Binder design review: acyl-CoA thioesterase from a Gemmatimonadota bacterium

Target sequence: MGVAYHTHYLVWCEVARTDHMRRRGVTYRELEGQGLRLAVVEASVRYRQPARYDDLLSVRCWVREVASRRVVFGYAIDRPADGTLLATAQTALIALDGGHHMSSIPDVVRSRLGAVPDPVRL

Starting minibinder sequence: QNYIARIRQKPLDENASASSSSGDALWEVILISLDDDDDEEVDEENAFKKTMSFVKPPGMSESEFLFRLQGKLEDFMDEFEEELEEAQ

The two are predicted to dock like this:
């Protein structure tokens, strides 16, 4: 049973992103109330070491870039038991209005999602 | 062995209007093998890689899409690892 659980990372990244945004005062519910949603248009995952089926994992999330219509999040997936970095990831999201057209991210939202330098190499 | 999965939505092609009656969005997944050293620049153009496509039906939530994509990605990664070993 040495199967690596590679596919769980995107789900855990989504959870970590949602939590990161909430802690910064940005919720999807509020965005929807303003007629906006953020949609993933691109993702990448760099697999460094395989996870084991019994591993407990930790996901760190930060904002890499914030632009007028686009935000990029970075992620690090660690095994806390021994401190191993298993994978890194990023997701690019665009803002869409109710008609599915690209829209601007409100300035107050952009300021709350302040970008930081990557704490690990992606 | 290090590798990258790149996953992106393909732009909608206006010339495909005759086939767009479904409203499906096409997504591309590319798996790329990396050398073991992070210090070197990755030459993705010449790296061993495999590509697949995945369709997102209209109306599917982002969370459900990511969940289904993850199942496909797992199978694809297993195939990629087997092929990478054979290519070495």
């Amino acid at each position: 049973m040495g199967v690596a659980y590679h596919t769980h990372y995107l789900v855990w990244c989504e959870v970590a992103r949602t939590d990161h945004m909430r802690r910064r005062g940005v919720t999807y519910r509020e965005l929807e109330g303003q007629g906006l949603r953020l949609a993933v248009v691109e993702a990448s995952v760099r697999y460094r070491q395989p996870a084991r089926y019994d591993d407990l994992l930790s996901v760190r999330c930060w904002v890499r870039e914030v632009a007028s219509r686009r935000v990029v999040f970075g992620y690090a997936i660690d095994r806390p038991a021994d401190g191993t970095l298993l994978a890194t990831a990023q997701t690019a999201l665009i803002a869409l209005d109710g008609g599915h057209h690209m829209s601007s991210i409100p300035d107050v939202v952009r300021s709350r999602l302040g970008a930081v330098p990557d704490p690990v190499r992606l | 062995q290090n590798y990258i999965a790149r996953i992106r939505q393909k732009p909608l092609d206006e010339n495909a209007s005759a086939s767009s009656s479904s409203g499906d969005a096409l997504w591309e997944v590319i798996l790329i093998s990396l050398d073991d050293d992070d210090d070197e620049e990755v030459d993705e153009e010449n790296a061993f890689k495999k590509t697949m496509s995945f369709v997102k039906p209209p109306g599917m939530s982002e969370s459900e899409f990511l969940f289904r994509l993850q199942g496909k990605l797992e199978d694809f990664m297993d195939e990629f690892e087997e092929e990478l070993e054979e290519a070495q």

All structures and binding outcomes described here were predicted by computation, and none was measured in an assay.

1. The first round put tyrosine in place of both Arg8 and Glu40 of the binder. Arg8, on the first strand, had rested against target Glu42, while Glu40, in a loop, had only grazed target Arg121. The variant was expected to be a stronger binder and became the baseline. Tyr8 kept the same contact, whereas Tyr40 lay against target Arg46, Arg121 and Leu122 and hydrogen-bonded to target Arg48 and the Arg121 backbone. A tyrosine ring suits the flat faces of arginines, making Tyr40 the likelier contributor, though the replacements were not tested separately.

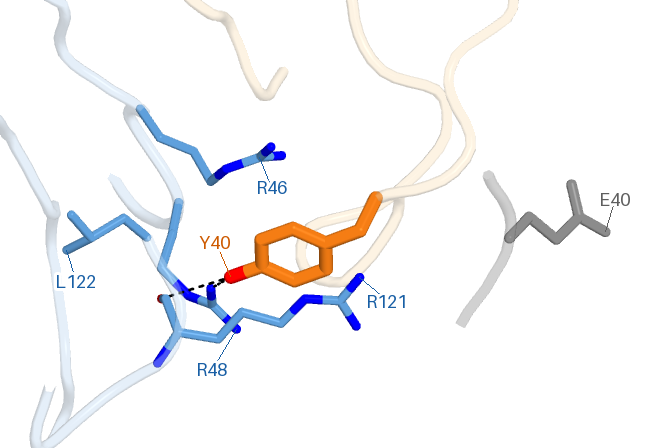
Tyrosine (orange) in place of Glu40 (gray) near target Arg46, Arg48, Arg121 and Leu122 (blue), with the old binder laid onto the new pose. Each close-up shows one of several predicted models, with close polar atoms joined by dashes; the text goes by what most predictions agree on, which may be fewer bonds.

2. Leucine was tried in place of Glu74, a residue of the binder's helix that had touched and hydrogen-bonded to target Thr7. This design was expected to be a weaker binder, so Glu74 stayed. The leucine only brushed target Thr7 and His8, and binder Asp39 lost a backbone hydrogen bond to target Arg46. Removing a polar partner without adding real packing probably explained the decline.

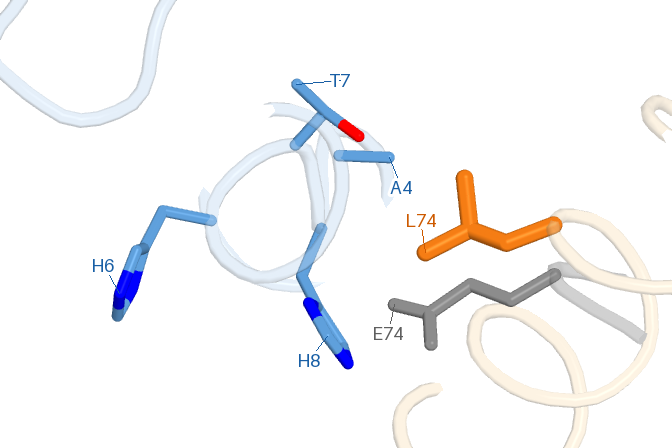
Leucine in place of Glu74, with target Ala4, His6, Thr7 and His8.

3. Phenylalanine went in place of both Tyr8, which had leaned on target Glu42, and helix residue Leu73, which had lightly touched target Leu10 and Tyr47. The expectation was a weaker binder, and the baseline stood. Phe8 still met Glu42, while Phe73 settled against target His6 and Thr7. Binder Ile7 lost its packing on target Ala43, and binder Glu62 gained a salt bridge to target Arg17 but approached the like-charged Glu14. The bulkier ring at 73 may have shifted the fit, although the missing hydroxyl at 8 could also have mattered.

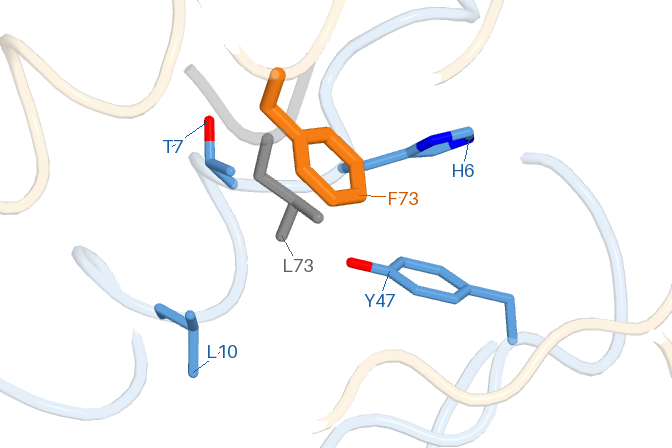
Phenylalanine in place of Leu73, with target His6, Thr7, Leu10 and Tyr47.

4. This round combined valine in place of Ala5 with isoleucine in place of Met77. Ala5 had paired backbone to backbone with target Val45, and Met77 had reached from the helix to target His6 and Tyr47. The result was expected to be a much weaker binder and was dropped. Those contacts survived and Val5 added one with Tyr47, but binder Asn2 lost its packing on target Arg48 and Tyr40 its hydrogen bond there. Both new side chains branch near the backbone and may have fitted awkwardly around Tyr47.

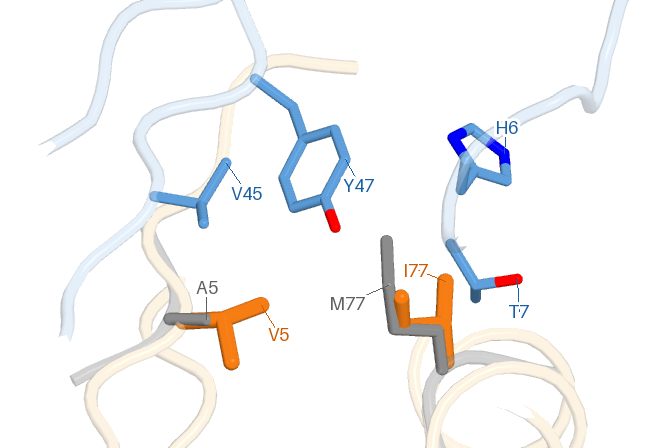
Valine in place of Ala5 and isoleucine in place of Met77, with target His6, Thr7, Val45 and Tyr47.

5. On the first strand, phenylalanine was put in place of Arg6, which had made only glancing contact with target Ala43 and Ser44. A much weaker binder was expected, and Arg6 was retained. Phe6 rested on Ser44, and binder Asp39 lost its backbone hydrogen bond to target Arg46. These small changes did not explain so large a setback.

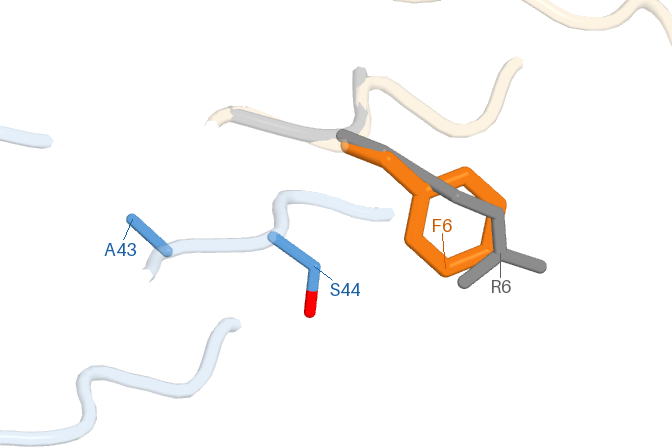
Phenylalanine in place of Arg6, with target Ala43 and Ser44.

6. Tryptophan in place of Tyr3 came with glutamate back in place of Tyr40. Strand residue Tyr3 had held target Tyr47 through backbone pairing and packing, and Tyr40 had engaged target Arg46, Arg48, Arg121 and Leu122. The pair was expected to give a weaker binder and was not kept. Trp3 preserved both interactions with Tyr47, but Glu40 hardly reached Arg121. The lost loop contacts were the likelier cause, in keeping with the first round.

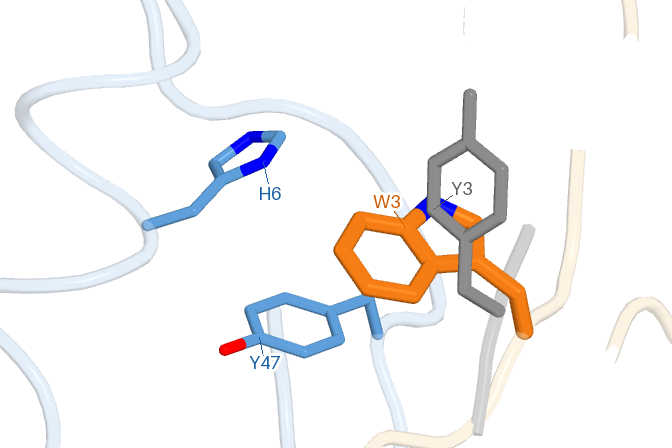
Tryptophan in place of Tyr3, with target His6 and Tyr47.

7. The replacements were methionine in place of Asn2, a loop residue lying against target Arg48, and glutamine in place of Met77, which had touched target His6 and Tyr47. Expected to be a stronger binder, this design became the baseline. Met2 stayed on Arg48, and Gln77 both touched and hydrogen-bonded to Tyr47. Binder Phe67 also met target Val11, and binder Gln70 bonded to the backbone of target Tyr9. Glutamine offers a polar tip at about methionine's reach, which plausibly helped, though Met2 may have shared the credit.

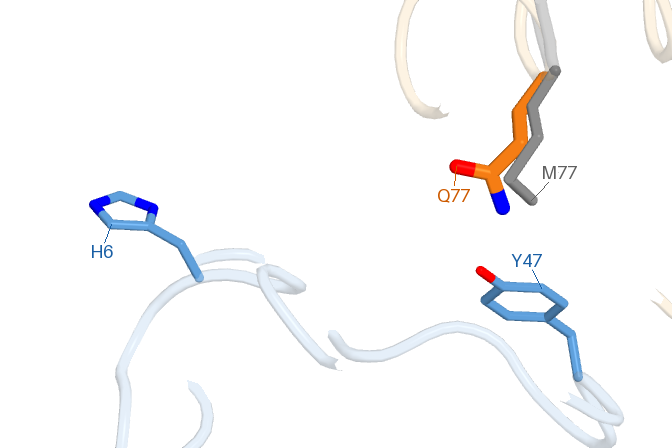
Glutamine in place of Met77, with target His6 and Tyr47.

8. The helix received lysine in place of Leu69 and serine in place of Glu74. Leu69 had sat against target Leu10, while Glu74 by now only skimmed target Thr7 and His8. The variant was expected to be a much weaker binder and was set aside. It could not be placed reliably on the target, so no new contacts could be read. A charge beside the hydrophobic Leu10 was one possible cause, and serine's poor support for a helix another.

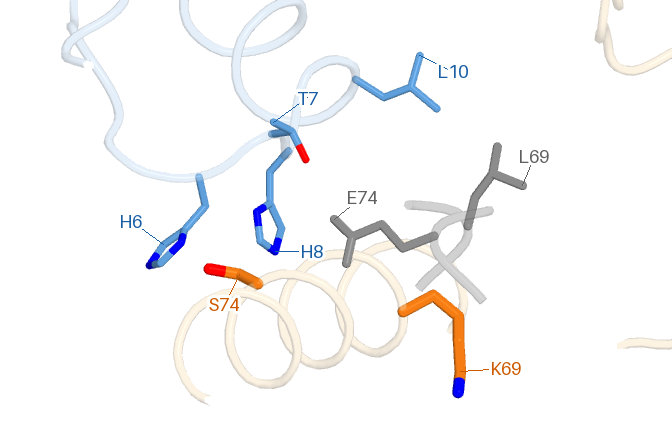
Lysine in place of Leu69 and serine in place of Glu74, laid onto the earlier design's pose, with target His6, Thr7, His8 and Leu10.

9. Leucine went in place of Gly71, a helix position with no consistent target contact. This was expected to be a stronger binder and was carried forward as the baseline. Leu71 only grazed target His8, while binder Leu73 gained packing on target Leu10. Some contacts faded, including those that binder Phe67 and Gln70 had gained in round 7. Because leucine favors a helix far more than glycine does, the benefit may have come from a steadier helix.

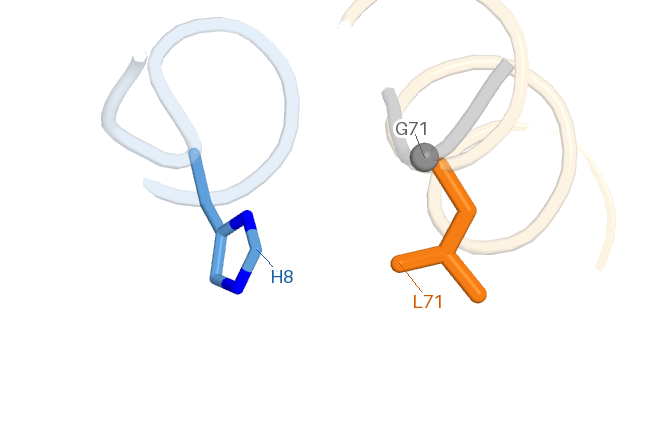
Leucine in place of Gly71, with target His8.

10. This round tried asparagine in place of Asp37 and arginine in place of Glu81. Loop residue Asp37 had formed a salt bridge with target Arg48, and helix residue Glu81 a hydrogen bond with target His6. The design was expected to bind about as well as the baseline, which was kept. Neither new residue held a steady contact, although binder Tyr40 regained its bond to the backbone of target Arg121. The lost interactions may have been worth little, as is common for polar contacts exposed to water.

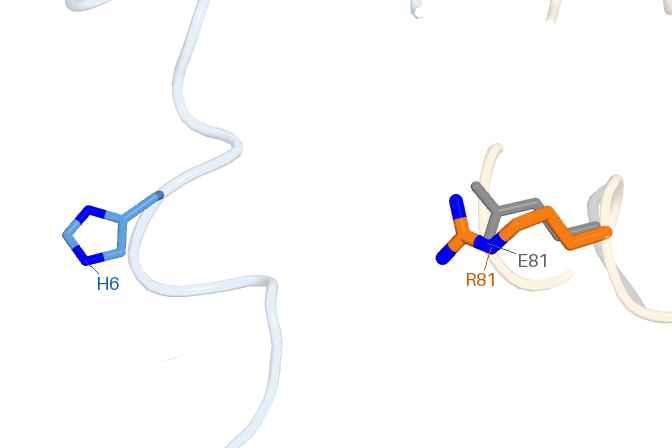
Arginine in place of Glu81, with target His6.

11. Alanine was put in place of Ser17, a loop residue without a lasting target contact. Expected binding was essentially unchanged, and the baseline remained. Ala17 likewise stayed clear of the target, which probably accounted for the indifference, even though binder Gln77 lost its hydrogen bond to target Tyr47.

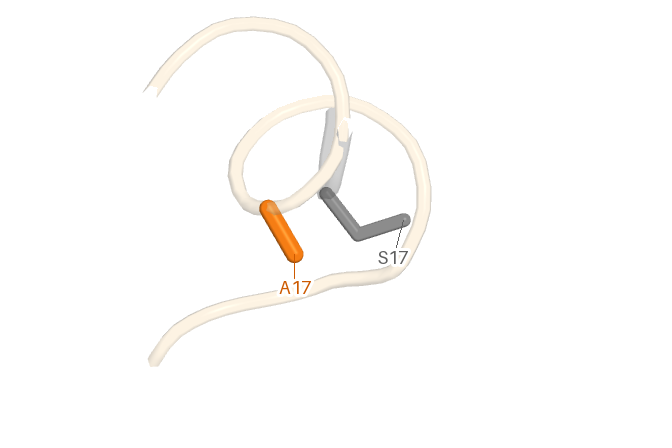
Alanine in place of Ser17, with no target residue near enough to be drawn.

12. Lysine in place of Tyr3 was paired with tryptophan in place of Glu62. Tyr3 had gripped target Tyr47, while Glu62, on the helix, had touched target Ala39 and hydrogen-bonded to the backbone of target Val40. The outcome was expected to be a much weaker binder, and neither replacement was adopted. The binder took a different pose, with Lys3 near the like-charged target Arg23 and Trp62 against target Thr7 and Val11. Disturbing strand and helix anchors together probably undid the original arrangement.

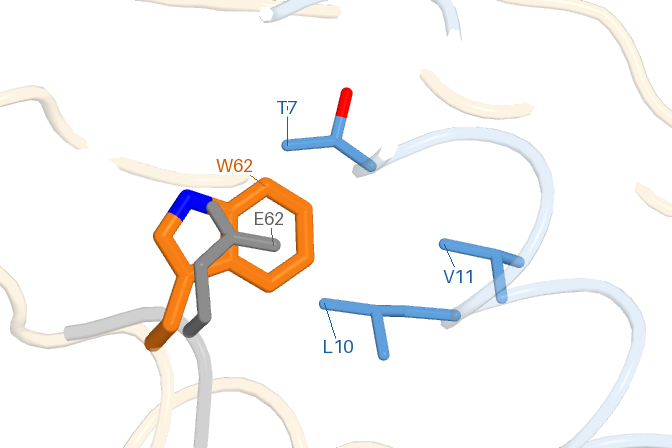
Tryptophan in place of Glu62, with target Thr7, Leu10 and Val11 and the old binder laid onto the new pose.

13. Next came leucine in place of Tyr3, the partner of target Tyr47, and arginine in place of Gln70. From the helix, Gln70 had hydrogen-bonded to the target backbone at Thr7 and Leu10 and nestled against His8, Leu10 and Val11. A much weaker binder was expected, leaving the baseline as it was. No dependable pose emerged. Arginine is longer than glutamine and its side chain cannot accept hydrogen bonds, so it may not have fitted, but losing the ring at position 3 could also have been responsible.

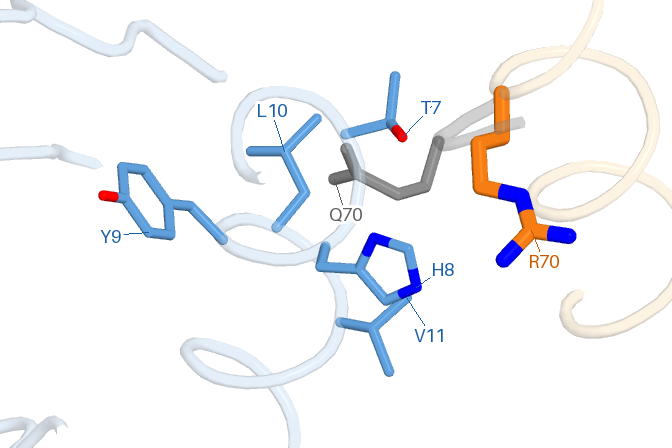
Arginine in place of Gln70, with target Thr7, His8, Tyr9, Leu10 and Val11.

14. Histidine went in place of Ile4, which had lain along target Arg46, and aspartate in place of Leu66, which had reached from the helix to target Glu14 and Val40. This variant was expected to be a much weaker binder and was discarded. His4 met target Ser44 instead, Asp66 made no stable contact, and binder Trp27 lost its packing on Val40. A short acid probably suited neither the hydrophobic Val40 nor the acidic Glu14, though its effect was not isolated.

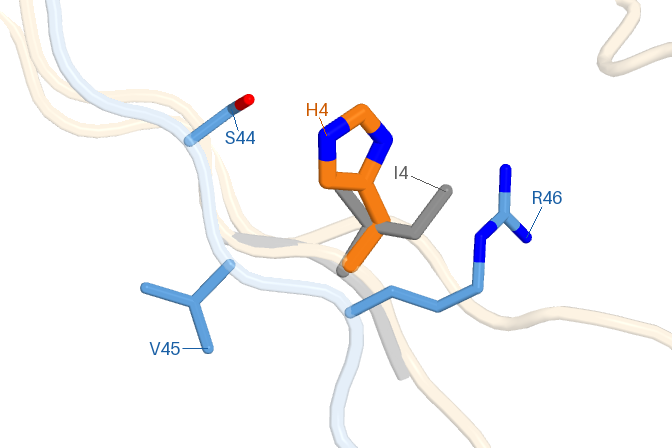
Histidine in place of Ile4, with target Ser44, Val45 and Arg46.

15. The helix took tryptophan in place of Leu73 and asparagine in place of Gln77. Leu73 had touched target Leu10, and Gln77 had packed against and hydrogen-bonded to target His6 and Tyr47. The combination was expected to make a much weaker binder and was not retained. Trp73 lay on target His6 and Thr7, and Asn77 on target Val3. Further along, binder Glu62 let go of target Ala39 and Val40, and binder Ser63 lost its bond to target Glu14. The larger ring, the shorter amide or both may have displaced the helix.

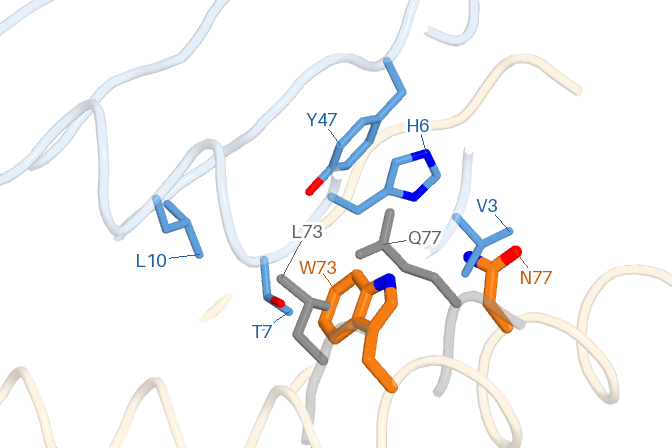
Tryptophan in place of Leu73 and asparagine in place of Gln77, with target Val3, His6, Thr7, Leu10 and Tyr47.

16. Lysine was tried in place of Asp39, a loop residue just within reach of target Arg46, along with histidine in place of Leu73, the neighbor of target Leu10. The design was expected to be a much weaker binder, so the baseline held. Lys39 brushed target Arg121, while His73 touched target Thr7 and Tyr47 and hydrogen-bonded to the latter. Binder Ile7 lost packing on target Leu10 and Ala43, and binder Trp27 on target Val40. Like the earlier rings at 73, histidine appeared to disturb nearby packing, although each came with a second replacement.

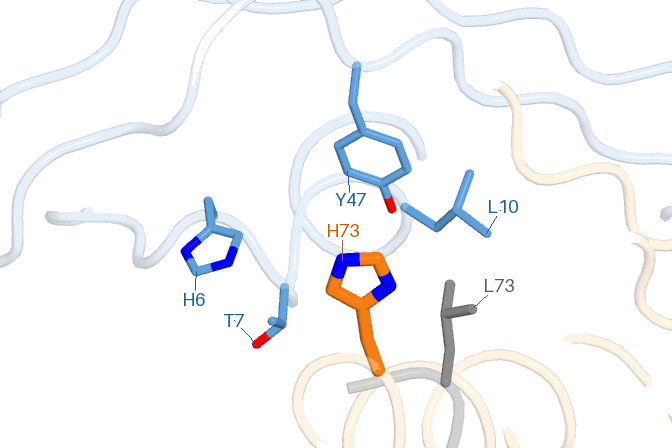
Histidine in place of Leu73, with target His6, Thr7, Leu10 and Tyr47.

17. The sole replacement was tyrosine in place of Glu62, which had contacted target Ala39 and bonded to the backbone of target Val40. It was expected to yield a much weaker binder, and Glu62 stayed. Tyr62 rested on target Glu14 and Val40 without that bond. Binder Leu66 came off Val40, and binder Leu69 and Leu73 came off target Leu10. The ring probably both removed a polar anchor and pried the helix from its hydrophobic contacts.

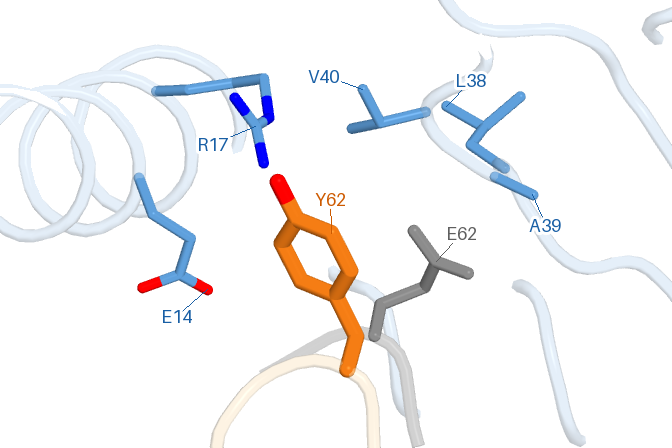
Tyrosine in place of Glu62, with target Glu14, Arg17, Leu38, Ala39 and Val40.

18. Methionine in place of Gln1 accompanied glycine in place of Arg6. The old residues had only lightly touched target Tyr47 and Ala43, respectively. The variant was expected to be a much weaker binder and was dropped. Both new residues made only marginal contacts, but binder Leu66 and Leu69 lost packing on target Val40 and Leu10, and binder Gln70 lost its bond to the backbone of target Thr7. Together with round 5, this suggested that Arg6 mattered indirectly, perhaps through its charge or the binder's own fold.

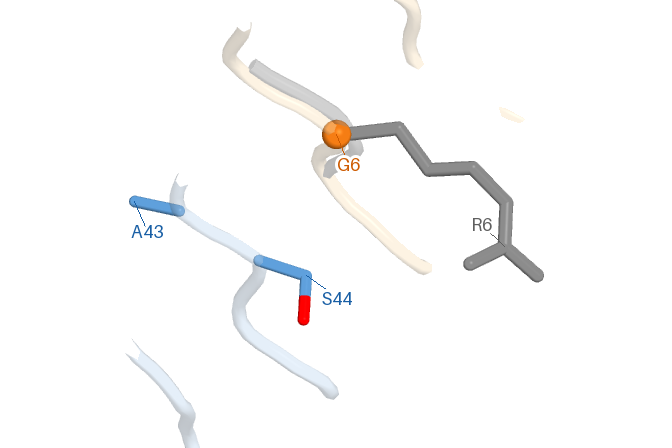
Glycine in place of Arg6, with target Ala43 and Ser44.

The best design was the baseline from round 9, which was expected to be a much stronger binder than the start and had a confidently predicted interface. It carried Met2, Tyr8, Tyr40, Leu71 and Gln77.

Final sequence: QMYIARIYQKPLDENASASSSSGDALWEVILISLDDDDDYEVDEENAFKKTMSFVKPPGMSESEFLFRLQLKLEDFQDEFEEELEEAQ

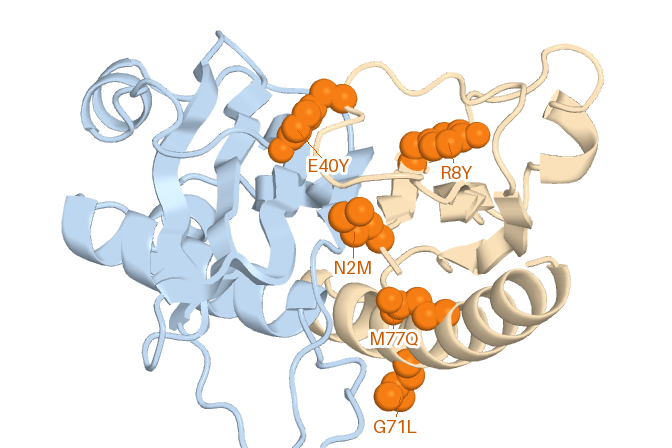
The whole final complex, with the target pale blue, the binder pale orange and the side chains that differ from the start as orange spheres.

The predictions favored a binder strand pairing through Tyr3, Ala5, Ile7 and Gln9 with the backbone of target Tyr47, Val45, Ala43 and Val41, while binder Trp27 covered target Val40 and Val41. Around target Arg46, Arg48 and Arg121, they favored designs with tyrosine at binder position 40 over those with glutamate, despite the positive charge there.

On the binder's helix, they favored leucines at 66, 69 and 73 against target Val40 and Leu10, and leucine over glycine at 71. Polar side chains completed that face: Glu62 and Gln70 bonded to the target backbone, Ser63 to target Glu14, Glu74 to target His8, and Gln77 to target His6 and Tyr47.

Single replacements argued against phenylalanine at binder position 6, tyrosine at 62 and leucine at 74. With less certainty, paired replacements argued against rings at 73, charges at 66, 69 or 70, isoleucine or asparagine at 77, valine at 5, glycine at 6 and a nonaromatic residue at 3.